The target is a fumarate hydratase from an unclassified Spirochaetota bacterium, possibly just one domain of the protein. Enzymes of this kind interconvert fumarate and malate.

Target sequence: MERKTINTPLTDDIIENLHCGDLCFITGKLLTARDKAHERIAQMLSAGEKLPFDLKNEIIYYVGPTPAKPGEIIGAAGPTTSSRMDHFSPIMFELGIKAMIGKGRRDNLTKELTKKYRAVYFSSFGGAGAYLSKRIKSSKIIAFDDLASEAVHELFVENFPVVVAIDMYGEDIYEHAVHRGE

The starting binder is a 66-residue minibinder: NDEEEEKVMERFLDVLGGRALRINELLEDGKYKEVIEMGTKNKFSRKQKTALYEVMGVDPEAVFSQ

Here is the predicted structure of the unmutated complex.
Amino acid sequence: MERKTINTPLTDDIIENLHCGDLCFITGKLLTARDKAHERIAQMLSAGEKLPFDLKNEIIYYVGPTPAKPGEIIGAAGPTTSSRMDHFSPIMFELGIKAMIGKGRRDNLTKELTKKYRAVYFSSFGGAGAYLSKRIKSSKIIAFDDLASEAVHELFVENFPVVVAIDMYGEDIYEHAVHRGE
Amino acid sequence: NDEEEEKVMERFLDVLGGRALRINELLEDGKYKEVIEMGTKNKFSRKQKTALYEVMGVDPEAVFSQ
Repeated sequence: MERKTINTPLTDDIIENLHCGDLCFITGKLLTARDKAHERIAQMLSAGEKLPFDLKNEIIYYVGPTPAKPGEIIGAAGPTTSSRMDHFSPIMFELGIKAMIGKGRRDNLTKELTKKYRAVYFSSFGGAGAYLSKRIKSSKIIAFDDLASEAVHELFVENFPVVVAIDMYGEDIYEHAVHRGE
Repeated sequence: NDEEEEKVMERFLDVLGGRALRINELLEDGKYKEVIEMGTKNKFSRKQKTALYEVMGVDPEAVFSQ
């Protein structure tokens, strides 16, 4: 099977050609945020504060990496459960995100917003955290360092594996898997 | 070792494509019987079954010889 390689930033042309079920390999920049980072973003916006980073056209990877061992760029970096971030989807899409990487199903609102904003939700390989970590070529904390593993990191990845779980047309891989008698 | 595990994962992704996601999710949940049933139901080739068993940590030759 031929690899579908995509480079960041995700242009409209790239996203239009991504379809539910596609296995893709991302090269470029990801920003990390999981539960506490999303909560902090929401709190800052509610308080009228400016964020210390720009989310426009970014890919948000739902992860809190473990501490790196000596000689490693990053520790284990498998995705966390995406549905815990569902209620932040409206503010994140308003801030201009273009994609999310996580694992598991999303709620109907997040699916509708993914379609409305012409974006993509990717799932990655939660059981393969060590493999994923080796695709991460650099990592630096860019905000919320007091959150430790849940700080916002800027990652550079090469050939990072994902599957299109919700495409911009609204097709959802988790709905199709149910119909296959799983 | 890490190099061998990487090659196993690369073959799994190359052979199973997007279907690797659902397989990975089932394995993460410990649902090994469901993974094997998926291979039978979808009539996986020997190449696909080999990649599947390798990522499961099972010797494919031990399975095929039964």

The site on the target spans a strand surface (L23, F25, S123, P161, V163), a loop running from S124 to A128, and helices carrying Y131 and Y174, with R3, K103, K134 and R135 supplying positive charge. The binder's first helix lays M9 and L13 against target F125 and Y131, while its second contributes A20, L21 and N24, with charged residues flanking both sets. All structures and binding outcomes here are computed, not measured. Each mutant is made from the best design so far, the incumbent, and compared with it.

For G18P, predicted binding to the target is lower. The glycine, early in the binder's second helix, only grazes target G21, L23 and V163. Proline reaches target M1, but binder A20 loses target F125 and binder L13 loses target P161. The rigid ring may disturb how the two helices sit on the site.

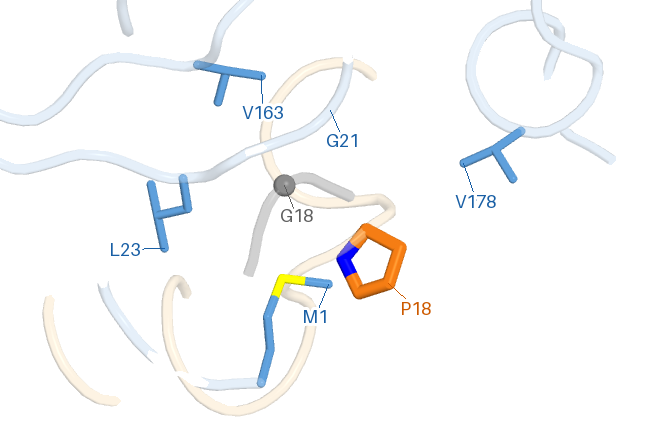
G18P near target M1, G21, L23 and V163, with the old side chain in gray, the new one in orange and target residues in blue. Dashes in these pictures mark polar contacts in a single prediction; some don't hold up in repeat predictions, and the text doesn't count them.

According to the structural model, D14E greatly decreases binding. The aspartate, in the first helix, forms a salt bridge with target R3, whereas glutamate finds no lasting partner. Binder E10 also loses its bridge to R3, and binder L13 and A20 lose target L23 and F125, respectively. Keeping the charge evidently does not guarantee keeping the geometry.

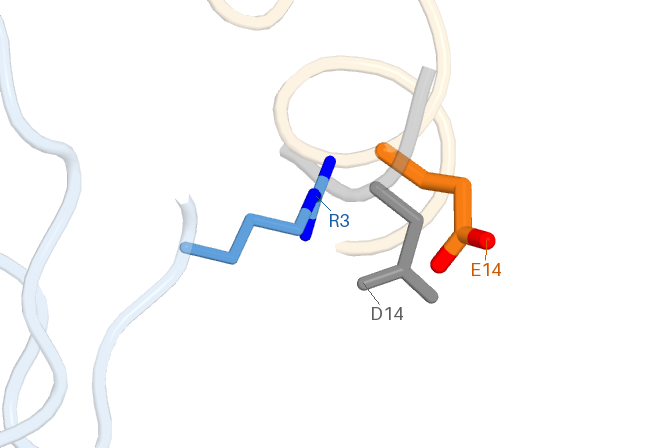
D14E beside target R3.

With E28Q, the binder may well bind the target just as before. Glutamine gives up the second helix's salt bridge to target K103 and its contact with target G127, but stays against target G126. Binder E6 and E10 gain bridges to target K134 and R135, which may compensate. The incumbent keeps E28.

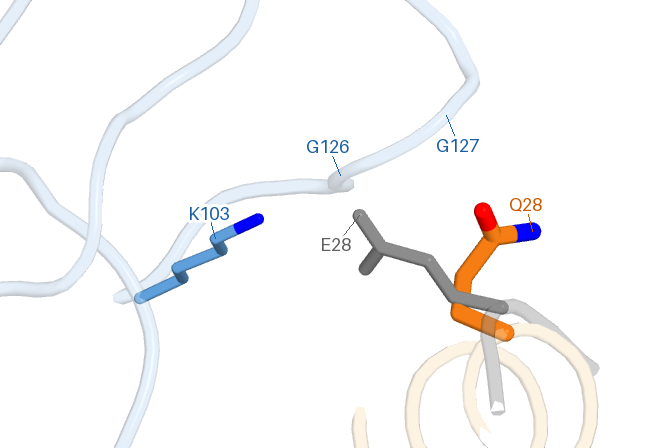
E28Q with target K103, G126 and G127.

For E10W, predicted binding is much lower. In the first helix, the glutamate pairs with target R3 and hydrogen-bonds to target Y131. Tryptophan instead lies against target M1, R3 and L23, and the binder shifts, pulling its D2 off target K134 and its E6 off target Y131. The bulky ring seems a poor substitute for polar links that help position the helix.

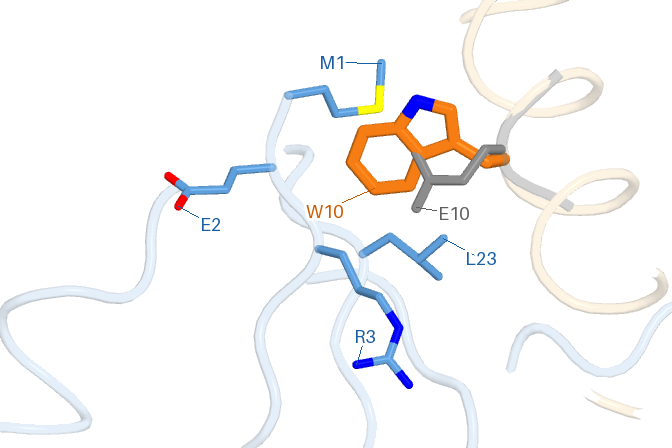
E10W near target M1, R3 and L23, with the old binder laid onto the new pose.

According to the model, G17W sharply decreases binding. This glycine sits in the loop between the binder's first two helices and brushes target M1 and L23. The mutant cannot be placed reliably on the target, so its contacts are unknown. The turn plausibly needs glycine's flexibility, or lacks room for a large ring.

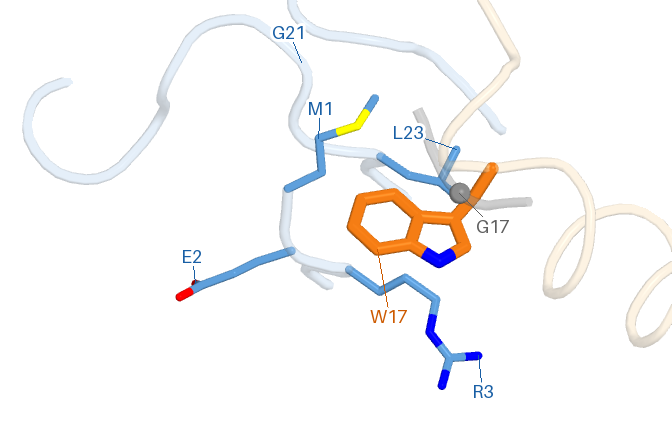
G17W with target M1, R3, G21 and L23.

With N24F, the binder is expected to bind about as well as before. The asparagine, in the second helix, touches target F125 and hydrogen-bonds to the backbone of target G126. Phenylalanine gives up that bond but covers target F125, G127 and A128, apparently an even trade. N24 stays.

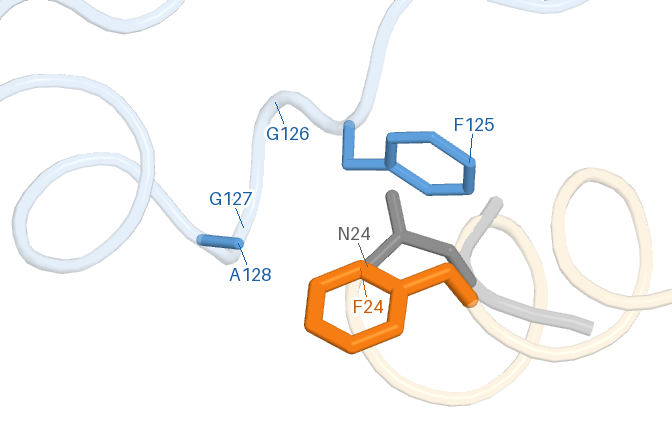
N24F beside the target loop from F125 to A128.

For L21G, computed binding is far lower. The leucine extends from the second helix to rest on target S123 and V163. Glycine hardly reaches them, the binder shifts, and its D2 loses the salt bridge to target K134. Removing the side chain probably leaves a hydrophobic hollow unfilled, and glycine may loosen the helix too.

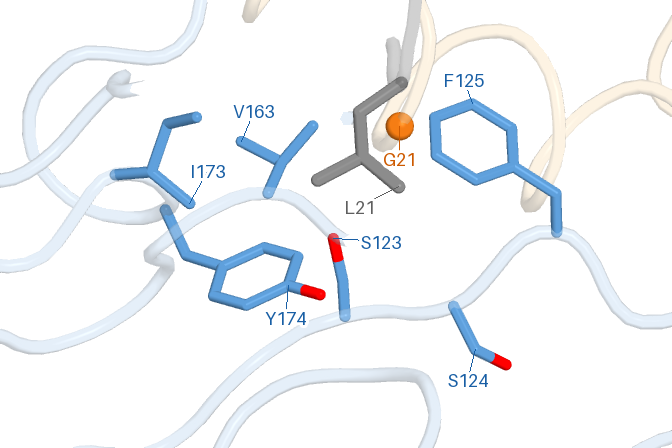
L21G with target S123, F125 and V163.

According to the model, D14M leaves binding essentially unaffected, and it is not carried forward. Methionine makes only glancing contact with target R3, so the salt bridge is gone, as it is in D14E. That loss alone therefore cannot explain the glutamate result. One difference is that here binder E10 keeps its bridge to R3 and binder A20 stays on target F125.

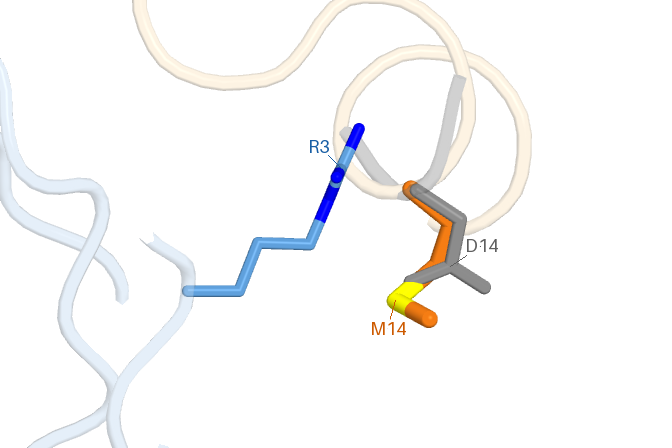
D14M beside target R3.

With L13M, the binder may well bind much less avidly. The leucine, in the first helix, nestles among target L23, F25, F125, Y131 and P161. Methionine touches the same residues, so its own contacts do not explain the drop, although binder A20 does lose target F125. Branched leucine may fit this hydrophobic patch more snugly than a longer, flexible chain.

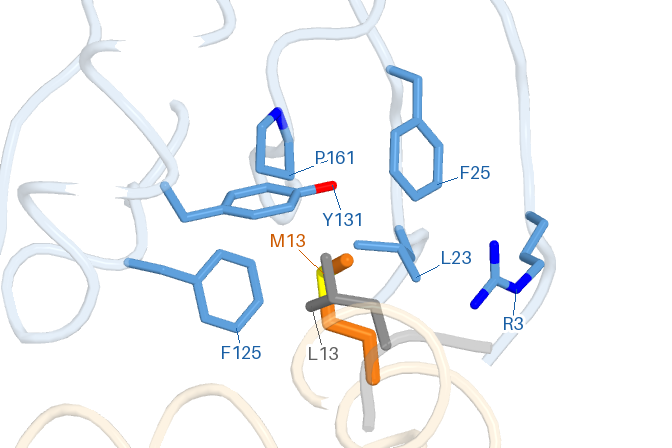
L13M among target L23, F25, F125, Y131 and P161.

For A20W, predicted binding is much lower. The alanine's methyl group, on the second helix, lies directly against target F125. With tryptophan, the model finds no dependable arrangement of the complex. The likeliest reading is that the helix runs too close to the target loop to admit so large a side chain.

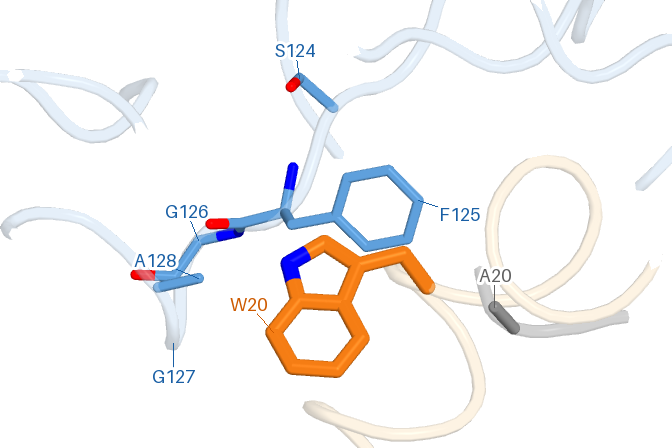
A20W beside target S124 to A128, with the mutant laid onto the earlier design's pose.

According to the structural model, R22L increases binding, and this mutant becomes the incumbent. The arginine, in the second helix, forms a salt bridge with E182 at the very end of the target chain. Leucine settles against target I173 and Y174 instead. Binder E6 and E10 also gain bridges to target K134 and R135, and binder E28 gains a hydrogen bond to the backbone of target G127. Covering nonpolar surface is probably worth more here than an exposed ion pair with a chain end.

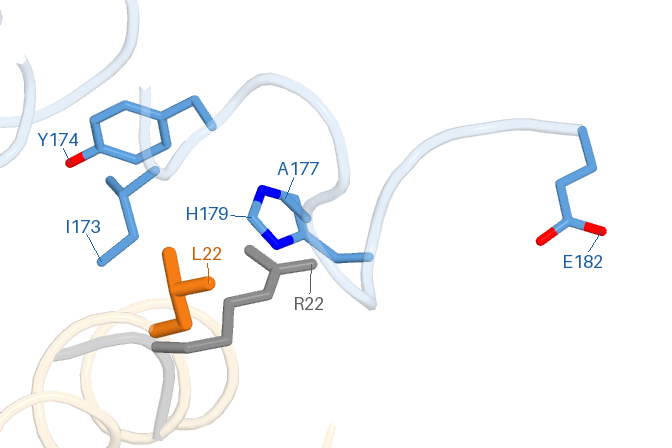
R22L with target I173, Y174, H179 and E182.

With G18P added to the new incumbent, the binder is expected to bind less avidly. Proline replaces glycine's light contacts with closer ones to target M1 and V178, but binder A20 again loses target F125, and binder L22 leaves target I173. The same result in both backgrounds suggests that proline suits this part of the helix poorly.

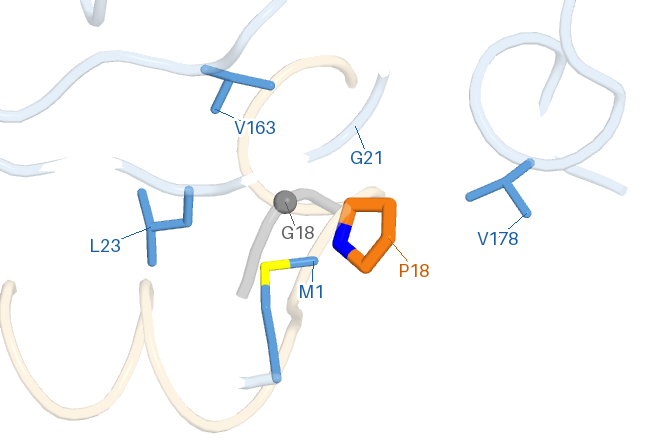
G18P in the R22L background, with target M1, G21, L23, V163 and V178.

For E28Q in the R22L background, predicted binding is steady. Glutamine stays against target G126 but loses both the bridge to target K103 and the backbone hydrogen bond to target G127. The charge at this edge of the interface again looks dispensable, though removing it brings no gain and E28 is retained.

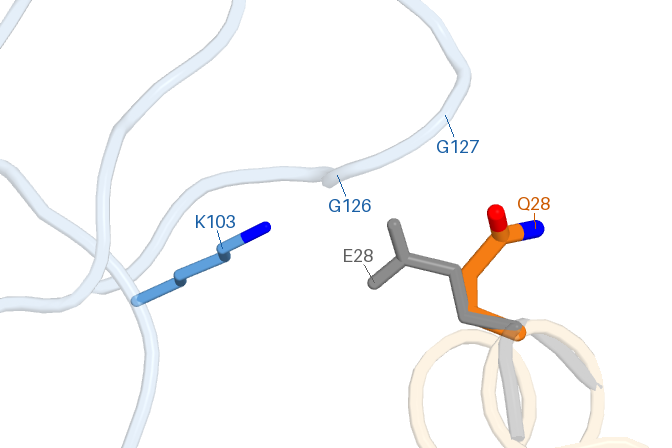
E28Q in the R22L background, with target K103, G126 and G127.

According to the model, E5K leaves binding about where it is. Neither side chain at this first-helix position makes lasting contact with the target, which is probably why even a charge reversal is tolerated. The incumbent is unchanged.

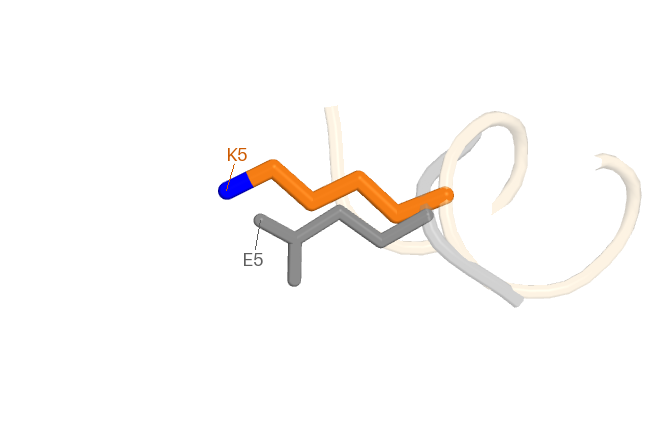
E5K, with no target residue close enough to be drawn.

With L21Q, the binder may well bind far less avidly. In the incumbent, the leucine is surrounded by target S123, S124, F125, V163 and I173. Glutamine keeps part of that contact and adds hydrogen bonds to target S123 and Y174, while binder N24 loses its bond to target G126. The new bonds probably fail to repay the cost of burying a polar amide. Taken with L21G, this suggests the position needs both bulk and nonpolar character.

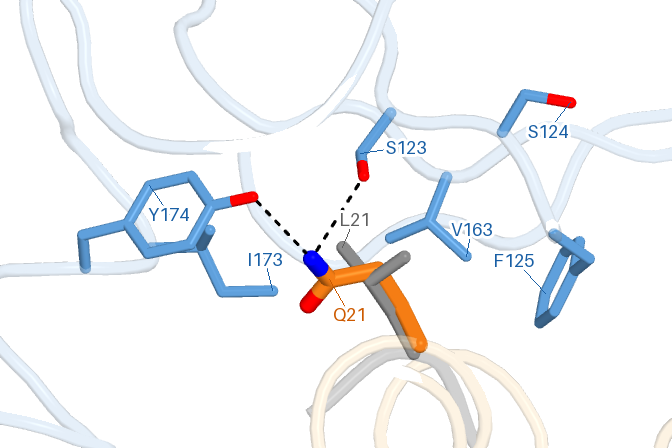
L21Q with target S123, F125, V163, I173 and Y174.

For K41L, predicted binding is higher, and the edit joins R22L in the incumbent. The position lies in a binder loop, and neither lysine nor leucine has a steady partner on the target. Elsewhere, binder L22 moves from target I173 to V178 and H179, binder N24 hydrogen-bonds to the backbone of target G127, and binder E10 loses its bridge to target R135. These changes do not clearly account for the gain, which may come indirectly through the binder's own fold.

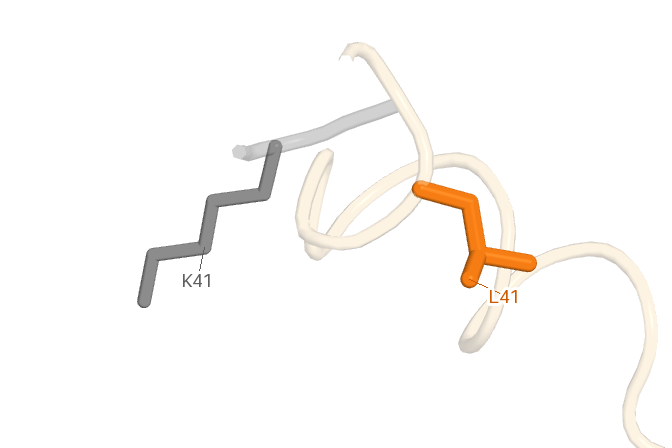
K41L, with the old binder laid onto the new pose and no target residue close enough to be drawn.

According to the model, M9F leaves binding much the same, and it is not adopted. The methionine, in the first helix, lies against target F125 and Y131. Phenylalanine keeps both and adds target A128, but binder L13 loses Y131. The larger ring seems to redistribute the hydrophobic contact without improving it.

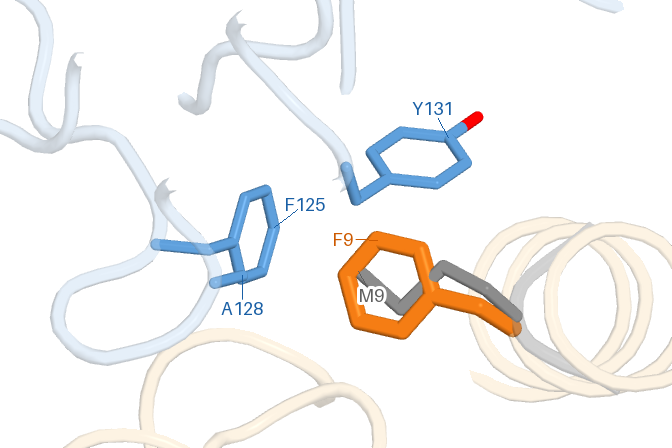
M9F with target F125, A128 and Y131.

The best design overall carries R22L and K41L. It is predicted to bind better than the starting binder, and its interface is modelled with confidence.

Final sequence: NDEEEEKVMERFLDVLGGRALLINELLEDGKYKEVIEMGTLNKFSRKQKTALYEVMGVDPEAVFSQ

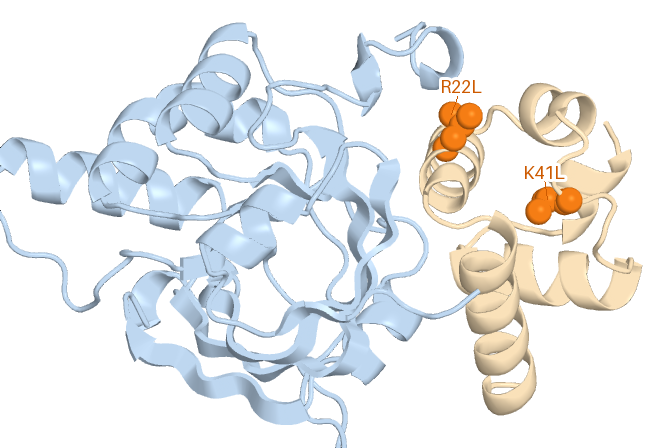
The final complex, with the target in pale blue, the binder in pale orange and the side chains that differ from the start as orange spheres.

Against this target, the predictions favor a closely fitted hydrophobic center around target F125. Binder position 13 does best with leucine, even over methionine, against target L23, F25, Y131 and P161. Position 21 needs a nonpolar side chain such as leucine over target S123 and V163, and position 20 favors a small one, such as alanine, against F125. Position 22 prefers leucine to arginine beside target I173 to H179. There is more freedom at position 9 (methionine or phenylalanine) and position 24 (asparagine or phenylalanine), and leucine is favored at position 41, away from the interface.

Around the rim, the predictions favor keeping binder E10 against target R3 and Y131, while the salt bridges from binder D14 and E28 each appear replaceable. The changes to avoid in the binder are tryptophan at 10, 17 or 20, proline at 18, glutamate at 14, methionine at 13, and glycine or glutamine at 21.